# Fitting a Nanobody to the Helix and Strand of an SCP2 Domain

A site that combines a helix with a β-strand poses two chemical problems. The strand offers backbone groups that need precisely aligned hydrogen-bond partners, while the side chains form a patchwork of nonpolar and charged groups, some costly to take out of water. The target here, an SCP2 domain-containing protein from the Terrabacteria group, presents such a site to a nanobody (VHH). All structures and binding effects below are predicted by computation, not measured in a laboratory.

Target sequence: MLGGLIEANVRARPEKERDFEVLVARVGIFVTDIHEGVTLDFKGGRLVVHNGLRQRRTLTIRADAETVMSLSNLKIGLLGLPVYYDSVGRGVAGKLLRGKLKIDGLLPNVITLNMVTRIFSVQ

Starting nanobody: QVQLVESGGGLVQAGGSLRLACIASGRTSSLSAVAWFRQAPGKEREFVAAISMGVRVEYYGESVKGRFTISRDNAKNTVYLQMNRLKPEDTAVYFCAANKDSDAVTDNPESYEFWGQGTQVTVSS

In silico complex, binder last:
Amino acid sequence: MLGGLIEANVRARPEKERDFEVLVARVGIFVTDIHEGVTLDFKGGRLVVHNGLRQRRTLTIRADAETVMSLSNLKIGLLGLPVYYDSVGRGVAGKLLRGKLKIDGLLPNVITLNMVTRIFSVQ
Amino acid sequence: QVQLVESGGGLVQAGGSLRLACIASGRTSSLSAVAWFRQAPGKEREFVAAISMGVRVEYYGESVKGRFTISRDNAKNTVYLQMNRLKPEDTAVYFCAANKDSDAVTDNPESYEFWGQGTQVTVSS
């Protein structure tokens, strides 16, 4: 599911291929409404997908399924930064502010989070 | 039309290692993912591991995580399963399977169109 999305995104866009080749991080995603987790273990040019949340995560994203899909639809703007001022981006920002989207490890890993967001987005 | 041939099975003592190979031939450019499944006598077929043939994405079954490693050599049209710290519970016939045309990497055997004949792995105590 998420591994297939990432594979397709990287195949389709050369700029995402660069991000994929350099990204080293263990990203947990916990889908709160179905109580299921996945760990995306980026290893610089390859991805290992684990069911459940594995230990020693760089980032952990906790959100319902709708919010996870919204993250995959964020537009990527100038300088490779996600767009937060359109309707999709404002929705994501609002969920973060209301606590419906929680990101553990955000502040020390802003660059990594940005790179993960670019890879995850279909845009 | 793709043919898959497994090799590398055999008898090994517990704690040992074995490396299986899945060699693909035919129209291999359309392959999207290659997976290993196993079946012990009297049991349902179990997902072991899978790898995508394009952008490298790997998946592992819970019972083999941390012990088995899937890899590929696209130039040789070959996918490998490195099996370390083998246990008697790993005894099974191991099957290679593949899908095509951007089909997803999945643990569902029904998602795979092409299958090898299987290779026996036996782990003794």
């Amino acid at each position: 599911m998420l591994g297939g999305l990432i594979e397709a995104n990287v195949r389709a866009r050369p700029e995402k291929e660069r991000d994929f080749e350099v990204l080293v991080a263990r990203v947990g995603i916990f889908v709160t409404d179905i109580h299921e987790g996945v760990t995306l273990d980026f290893k610089g040019g390859r991805l290992v997908v684990h069911n459940g949340l594995r230990q020693r995560r760089t980032l952990t994203i906790r959100a319902d399924a709708e919010t996870v899909m919204s993250l995959s639809n964020l537009k990527i703007g100038l300088l490779g930064l996600p767009v937060y001022y359109d309707s999709v981006g404002r929705g994501v920002a609002g969920k973060l502010l209301r606590g419906k989207l929680k990101i553990d490890g955000l502040l020390p890993n802003v660059i990594t989070l940005n790179m993960v967001t670019r890879i995850f987005s279909v845009q | 039309q793709v043919q898959l041939v497994e090799s590398g099975g055999g008898l090994v003592q517990a704690g040992g290692s074995l490396r299986l190979a899945c060699i693909a031939s035919g129209r291999t450019s359309s392959l999207s993912a290659v997976a290993w499944f196993r079946q012990a006598p009297g049991k349902e077929r179990e997902f072991v591991a899978a790898i995508s043939m394009g952008v490298r994405v790997e998946y592992y079954g819970e019972s083999v995580k941390g012990r088995f490693t899937i890899s590929r050599d696209n130039a040789k049209n070959t996918v490998y399963l490195q099996m370390n710290r083998l246990k008697p519970e790993d005894t099974a016939v191991y099957f290679c399977a593949a899908n095509k045309d951007s089909d997803a990497v999945t643990d569902n055997p029904e998602s795979y169109e092409f299958w090898g004949q299987g290779t026996q792995v036996t782990v003794s105590s």

Numbering runs sequentially along each chain and follows no antibody scheme.

The starting interface centres on the binder's second complementarity-determining region (CDR2). Its Val55 rests against target Glu7, Val10, Arg11 and Phe20, and its Val57 against target Gly3, Glu7 and Leu47. Binder Arg56 and Glu58 hydrogen-bond through their backbones to the target strand, and Glu58 also forms a salt bridge with target Arg46. Each step alters the working design, the best nanobody so far, and is judged against it.

## Step 1

Together, G54L, Y59R and S102G are predicted to weaken binding greatly and are discarded. Binder Gly54 has no steady contact, Tyr59 lies against target Val49, and Ser102 grazes target Arg11. A charge beside the nonpolar valine may be unfavorable, as may losing glycine's flexibility, but the variant cannot be placed reliably enough to tell.

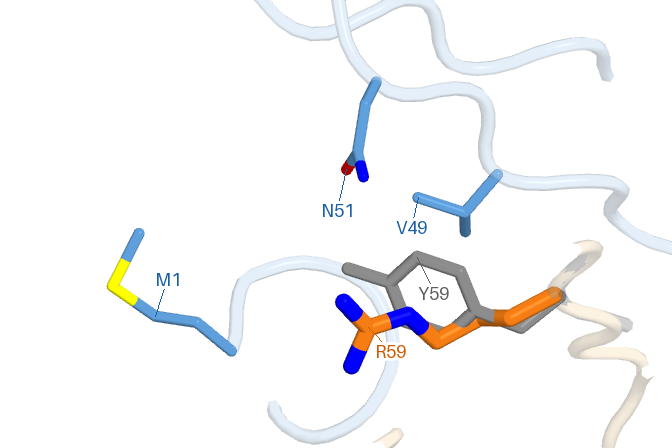
Y59R is overlaid on the earlier pose near target Met1, Val49 and Asn51, with the old side chain gray, the new one orange and target residues blue. Each close-up shows one of several predicted models, with close polar atoms joined by dashes; some don't hold up in repeat predictions, and the text doesn't count them.

## Step 2

Combining G54S, V55S and E58Y is predicted to weaken binding sharply, so the starting design stays. Serine offers less nonpolar surface than binder Val55, and tyrosine lacks the charge that pairs binder Glu58 with target Arg46. Either loss could matter, although the new contacts are uncertain.

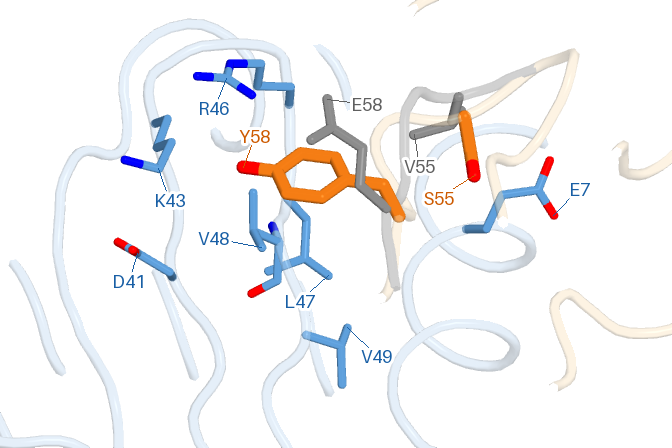
E58Y and V55S are overlaid on the earlier pose, with target Glu7, Arg46, Leu47, Val48 and Val49.

## Step 3

The CDR3 changes K100E and S102V leave predicted binding about the same and are not kept. Binder position 100 makes no steady contact with either charge. Valine gives up Ser102's faint touch on target Arg11, and binder Val57 leaves target Gly3, which suggests that these contacts contribute little.

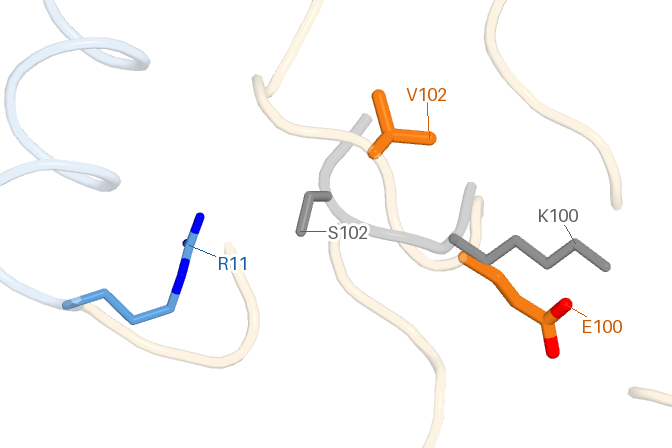
S102V and K100E are shown with target Arg11.

## Step 4

With R56K, Y59V and S102R, predicted binding is essentially unchanged, and the working design stands. Binder Lys56 keeps the backbone bond to target Leu47, and Val59 still meets target Val49, so an aromatic ring seems dispensable there. Binder Arg102 lies against target Arg11, where added contact may be offset by repulsion.

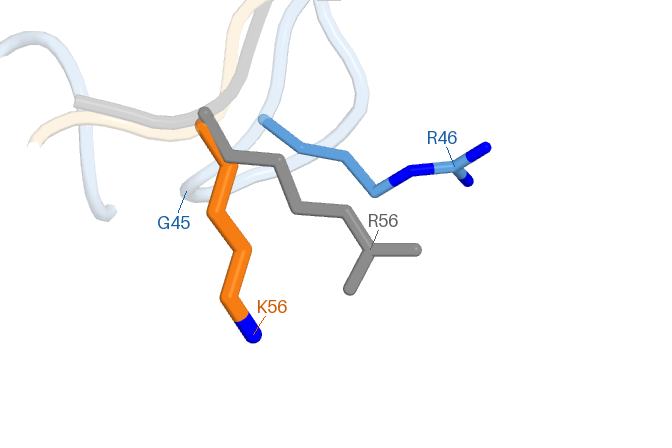
R56K is shown beside target Gly45 and Arg46.

## Step 5

The pair E58R and Y59D is predicted to weaken binding severely and is dropped. No dependable arrangement emerges. In the old one, binder Arg58 would face the like charge of target Arg46, and Asp59 would put a carboxylate against target Val49. Both are plausible penalties.

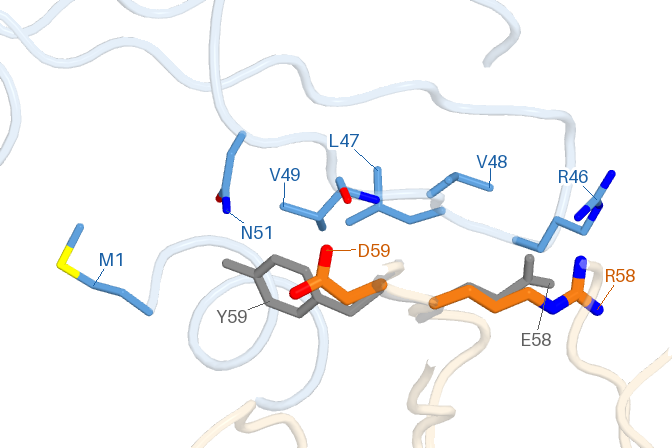
Y59D and E58R are superimposed on the earlier pose along target Arg46 to Val49.

## Step 6

Introducing G54D, E58G and Y59D is predicted to weaken binding greatly, and none is retained. Glycine at binder position 58 can neither pair with target Arg46 nor cover target Val48, and its flexibility may loosen the strand. The binding geometry is unresolved, and the two aspartates may share responsibility.

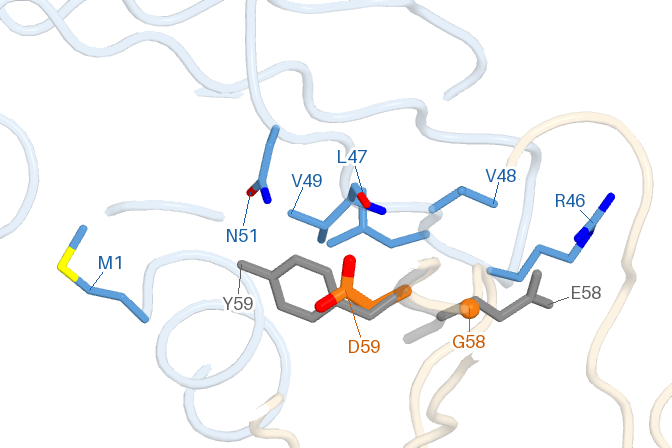
Y59D and E58G are superimposed on the earlier pose near target Met1, Arg46 to Val49, and Asn51.

## Step 7

R56Q with E58L is predicted to weaken binding and is set aside. The backbone bonds to target Leu47 and Val49 survive, and binder Leu58 still covers target Val48. What disappears is the salt bridge to target Arg46, which points to a role for Glu58's charge, although a contribution from Gln56 cannot be excluded.

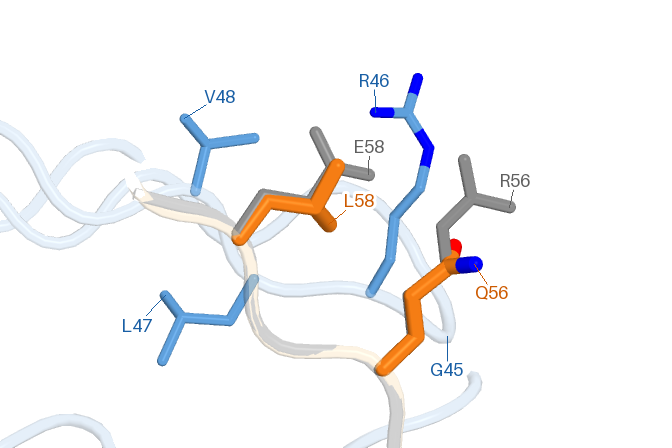
E58L and R56Q are shown along target Gly45 to Val48.

## Step 8

The changes G54S, V55F and R56Y are predicted to weaken binding and are not adopted. Binder Phe55 and Tyr56 keep their predecessors' partners, and new hydrogen bonds join binder Ser54, Tyr60 and Asp107 to target Arg11, Val49 and Asn51, respectively. However, binder Val57 parts from target Gly3 and Glu7, and Glu58 from target Val48. The bulky rings may disturb a close fit that extra hydrogen bonds cannot replace.

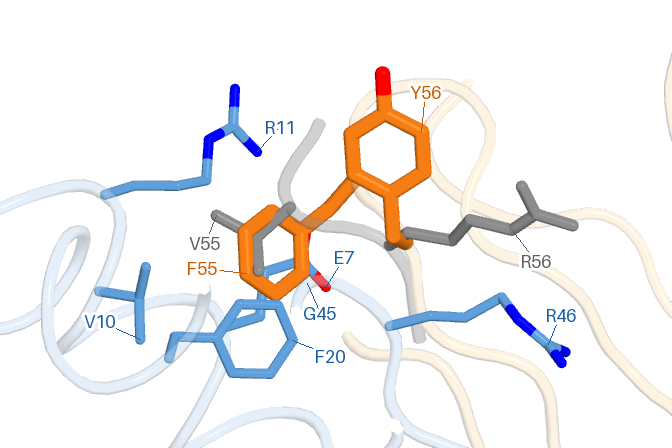
V55F and R56Y are shown with target Glu7, Val10, Arg11, Phe20 and Arg46.

## Step 9

Making V57I, E58I and S102F is predicted to weaken binding markedly, so the working design remains. Isoleucine at binder position 58 cannot form the salt bridge, while Ile57 adds bulk between the target's helix and strand, and Phe102 adds it near target Arg11. The modelled complex is too uncertain to separate these effects.

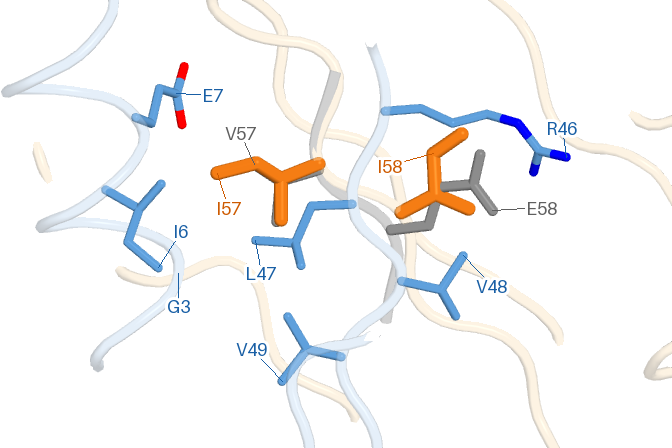
V57I and E58I are shown with target Gly3, Ile6, Glu7 and Arg46 to Val49.

## Step 10

V55A and Y59F together are predicted to weaken binding and are discarded. Phenylalanine preserves the ring that meets target Val49, whereas alanine shortens the binder's reach toward target Val10 and Phe20. Lost packing is therefore the likelier cause, though no reliable structure confirms it.

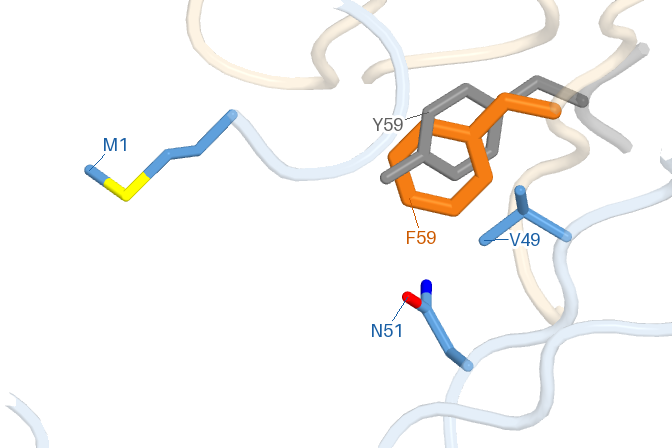
Y59F is shown near target Met1, Val49 and Asn51.

## Step 11

Pairing V55F with R56F is predicted to weaken binding greatly, and neither is kept. The variant has no convincing placement. As in step 8, adjacent aromatic rings replace the binder's compact valine and flexible arginine, and they may be hard to accommodate between target Phe20 and Arg46.

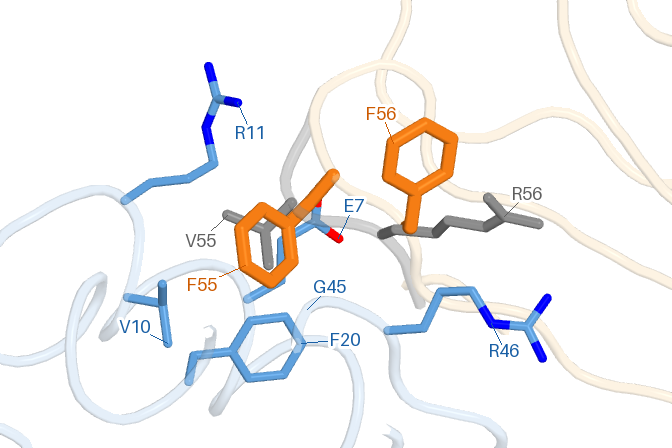
V55F and R56F are shown with target Glu7, Val10, Arg11, Phe20 and Arg46.

## Step 12

Together, A33L, R56N and K100E are predicted to strengthen binding, and all three enter the working design. Binder Asn56 keeps the backbone bond to target Leu47 and the contact with target Arg46, without bringing a second positive charge. Binder Leu33 and Glu100 make no steady contact, and Val57 leaves target Gly3. Relief of repulsion is conceivable, but these contacts do not establish which change matters.

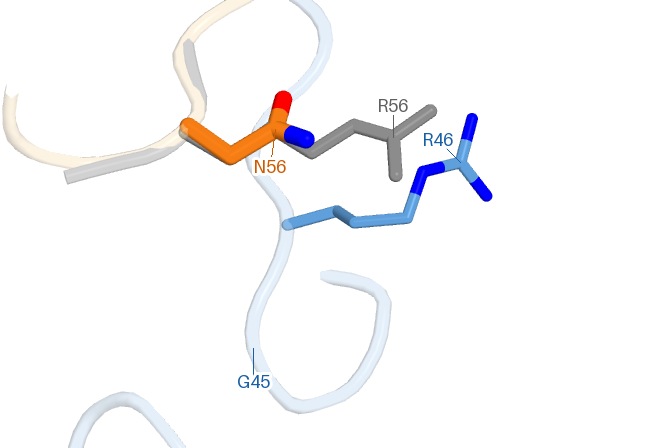
R56N is shown beside target Gly45 and Arg46.

## Step 13

Adding G54E, V55T and E58T is predicted to weaken binding sharply, so the step 12 design stands. Binder Glu54 would bring an acid near target Glu7, Thr55 would put a hydroxyl into a largely nonpolar contact, and Thr58 lacks a charge for target Arg46. Without a trustworthy structure, each remains only a possible cause.

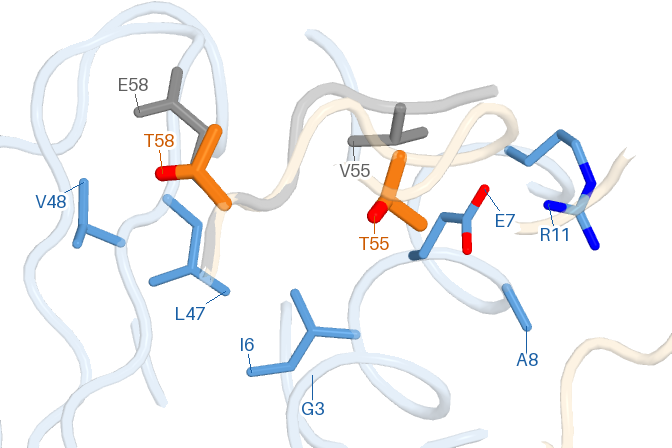
V55T and E58T are overlaid on the earlier pose near target Glu7, Arg11, Leu47 and Val48.

## Step 14

The CDR3 changes D103Y, T106V and E110A are predicted to strengthen binding and are carried forward. Binder Tyr103 just brushes target Ala8, positions 106 and 110 have no steady contact, and framework Lys65 gains a hydrogen bond to target His50. Removing two acids may alter the loop's shape or electrostatics, but the direct contacts explain little.

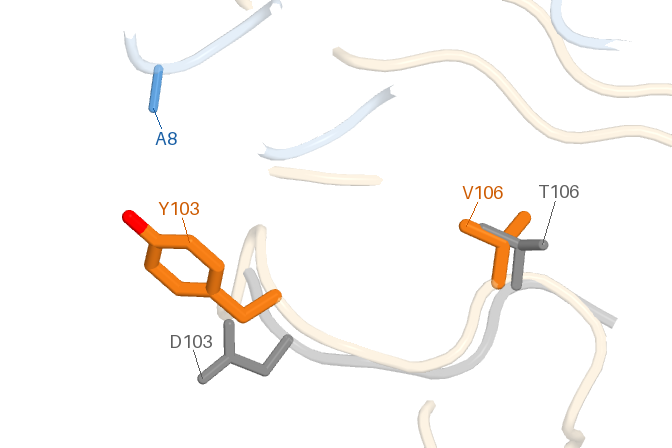
D103Y and T106V are shown with target Ala8.

## Step 15

Combining G54H, V55K and V57Y is predicted to weaken binding severely, and the set is dropped. The binder's two valines nestle against target Glu7 and nonpolar neighbours, including Val10, Phe20 and Leu47. A long charged chain and two rings probably crowd this region, although their actual placement is uncertain.

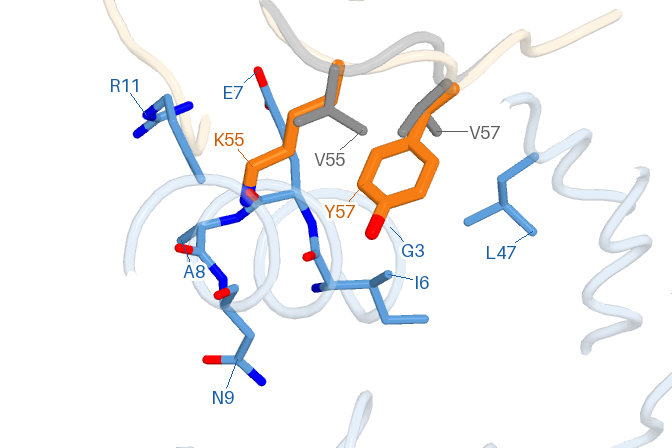
V57Y and V55K are overlaid on the earlier pose near target Gly3, Ile6, Glu7, Arg11 and Leu47.

## Step 16

N56Q, E58D and S102D are jointly predicted to weaken binding greatly and are not retained. The model gives no firm arrangement. Binder Asp58 keeps the negative charge but is one methylene shorter and may reach target Arg46 poorly. Binder Ser102 lightly touches target Gly4 and Glu7, so an aspartate there may also be repelled by the glutamate.

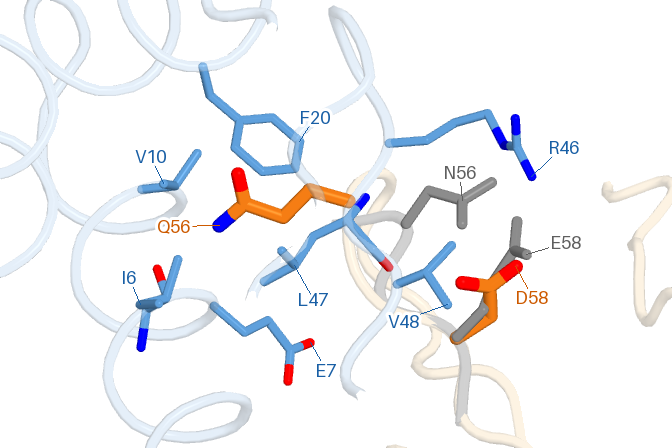
E58D and N56Q are superimposed on the earlier pose with target Glu7, Phe20 and Arg46 to Val48.

## Step 17

The pair L33H and S102V is predicted to strengthen binding and joins the working design. Where Leu33 has no steady contact, binder His33 hydrogen-bonds from CDR1 to target Glu7. Binder Val102 settles against that glutamate, and binder Ser52 gains a hydrogen bond to it. Polar partners plausibly repay the cost of shielding the carboxylate from water. S102V also appears in the neutral step 3, so any benefit from it may depend on its neighbours.

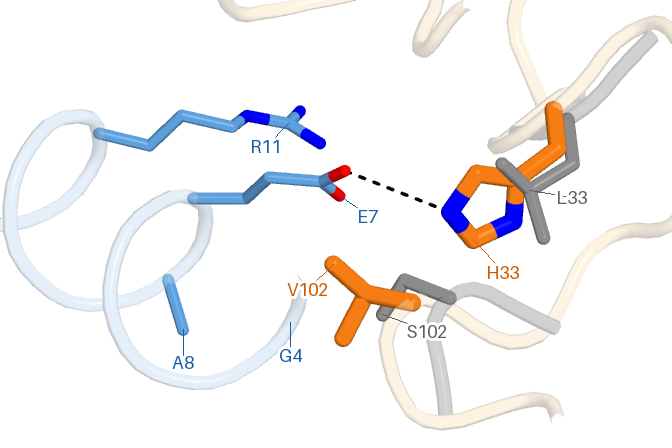
S102V and L33H are shown with target Gly4, Glu7, Ala8 and Arg11.

## Step 18

With S30G and N56R, predicted binding stays about the same, and neither is adopted. Binder position 30 makes no steady contact. Arg56 again sets a positive charge near target Arg46 while keeping the backbone bond to target Leu47. This tolerance argues against crediting step 12 to charge relief alone.

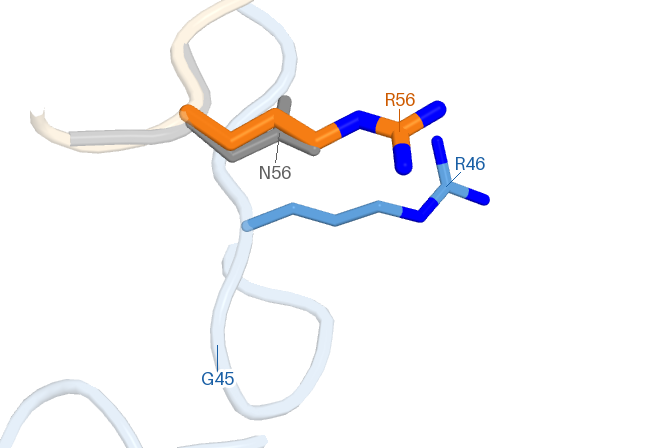
N56R is shown beside target Gly45 and Arg46.

## What this target asks of a binder

The best design comes from step 17 and carries A33H, R56N, K100E, S102V, D103Y, T106V and E110A relative to the start. It is predicted to bind far more strongly than the starting nanobody, with moderate confidence in the modelled interface.

Final nanobody: QVQLVESGGGLVQAGGSLRLACIASGRTSSLSHVAWFRQAPGKEREFVAAISMGVNVEYYGESVKGRFTISRDNAKNTVYLQMNRLKPEDTAVYFCAANEDVYAVVDNPASYEFWGQGTQVTVSS

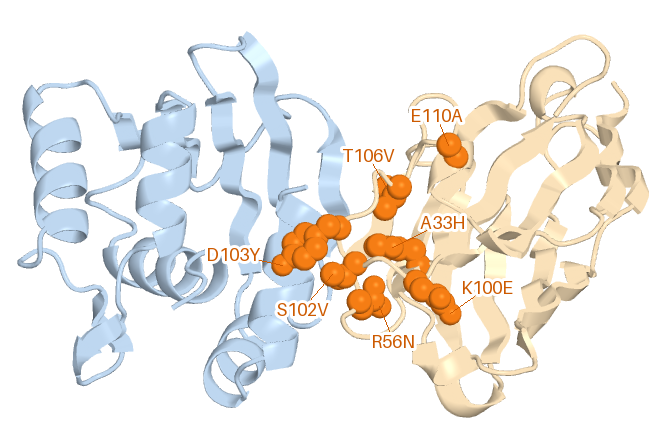
The final complex shows the target in pale blue and the binder in pale orange, with side chains that differ from the start as orange spheres.

The predictions favor a CDR2 that pairs its backbone with target Leu47 and Val49, holds compact nonpolar valines at positions 55 and 57, and extends Glu58 to target Arg46. Every variant replacing one of these three residues is predicted to bind more weakly, although none is changed alone. Binder position 56 accepts asparagine, lysine or arginine, and position 59 accepts tyrosine or valine.

Around this core, the models favor hydrogen-bond donors for target Glu7, supplied by binder His33 and Ser52, with binder Val102 and Tyr103 covering the helix at target Glu7 and Gly4. In the binder's framework, Tyr60 meets target Val48, Glu62 pairs with target Arg54, and Lys65 hydrogen-bonds to target His50.

The predictions disfavor combinations that shrink, enlarge or add polarity to binder Val55, enlarge Val57, shorten Glu58 or remove its negative charge, or put a charge at position 59. Binder Gly54 also seems best retained, since no variant replacing it maintains predicted binding.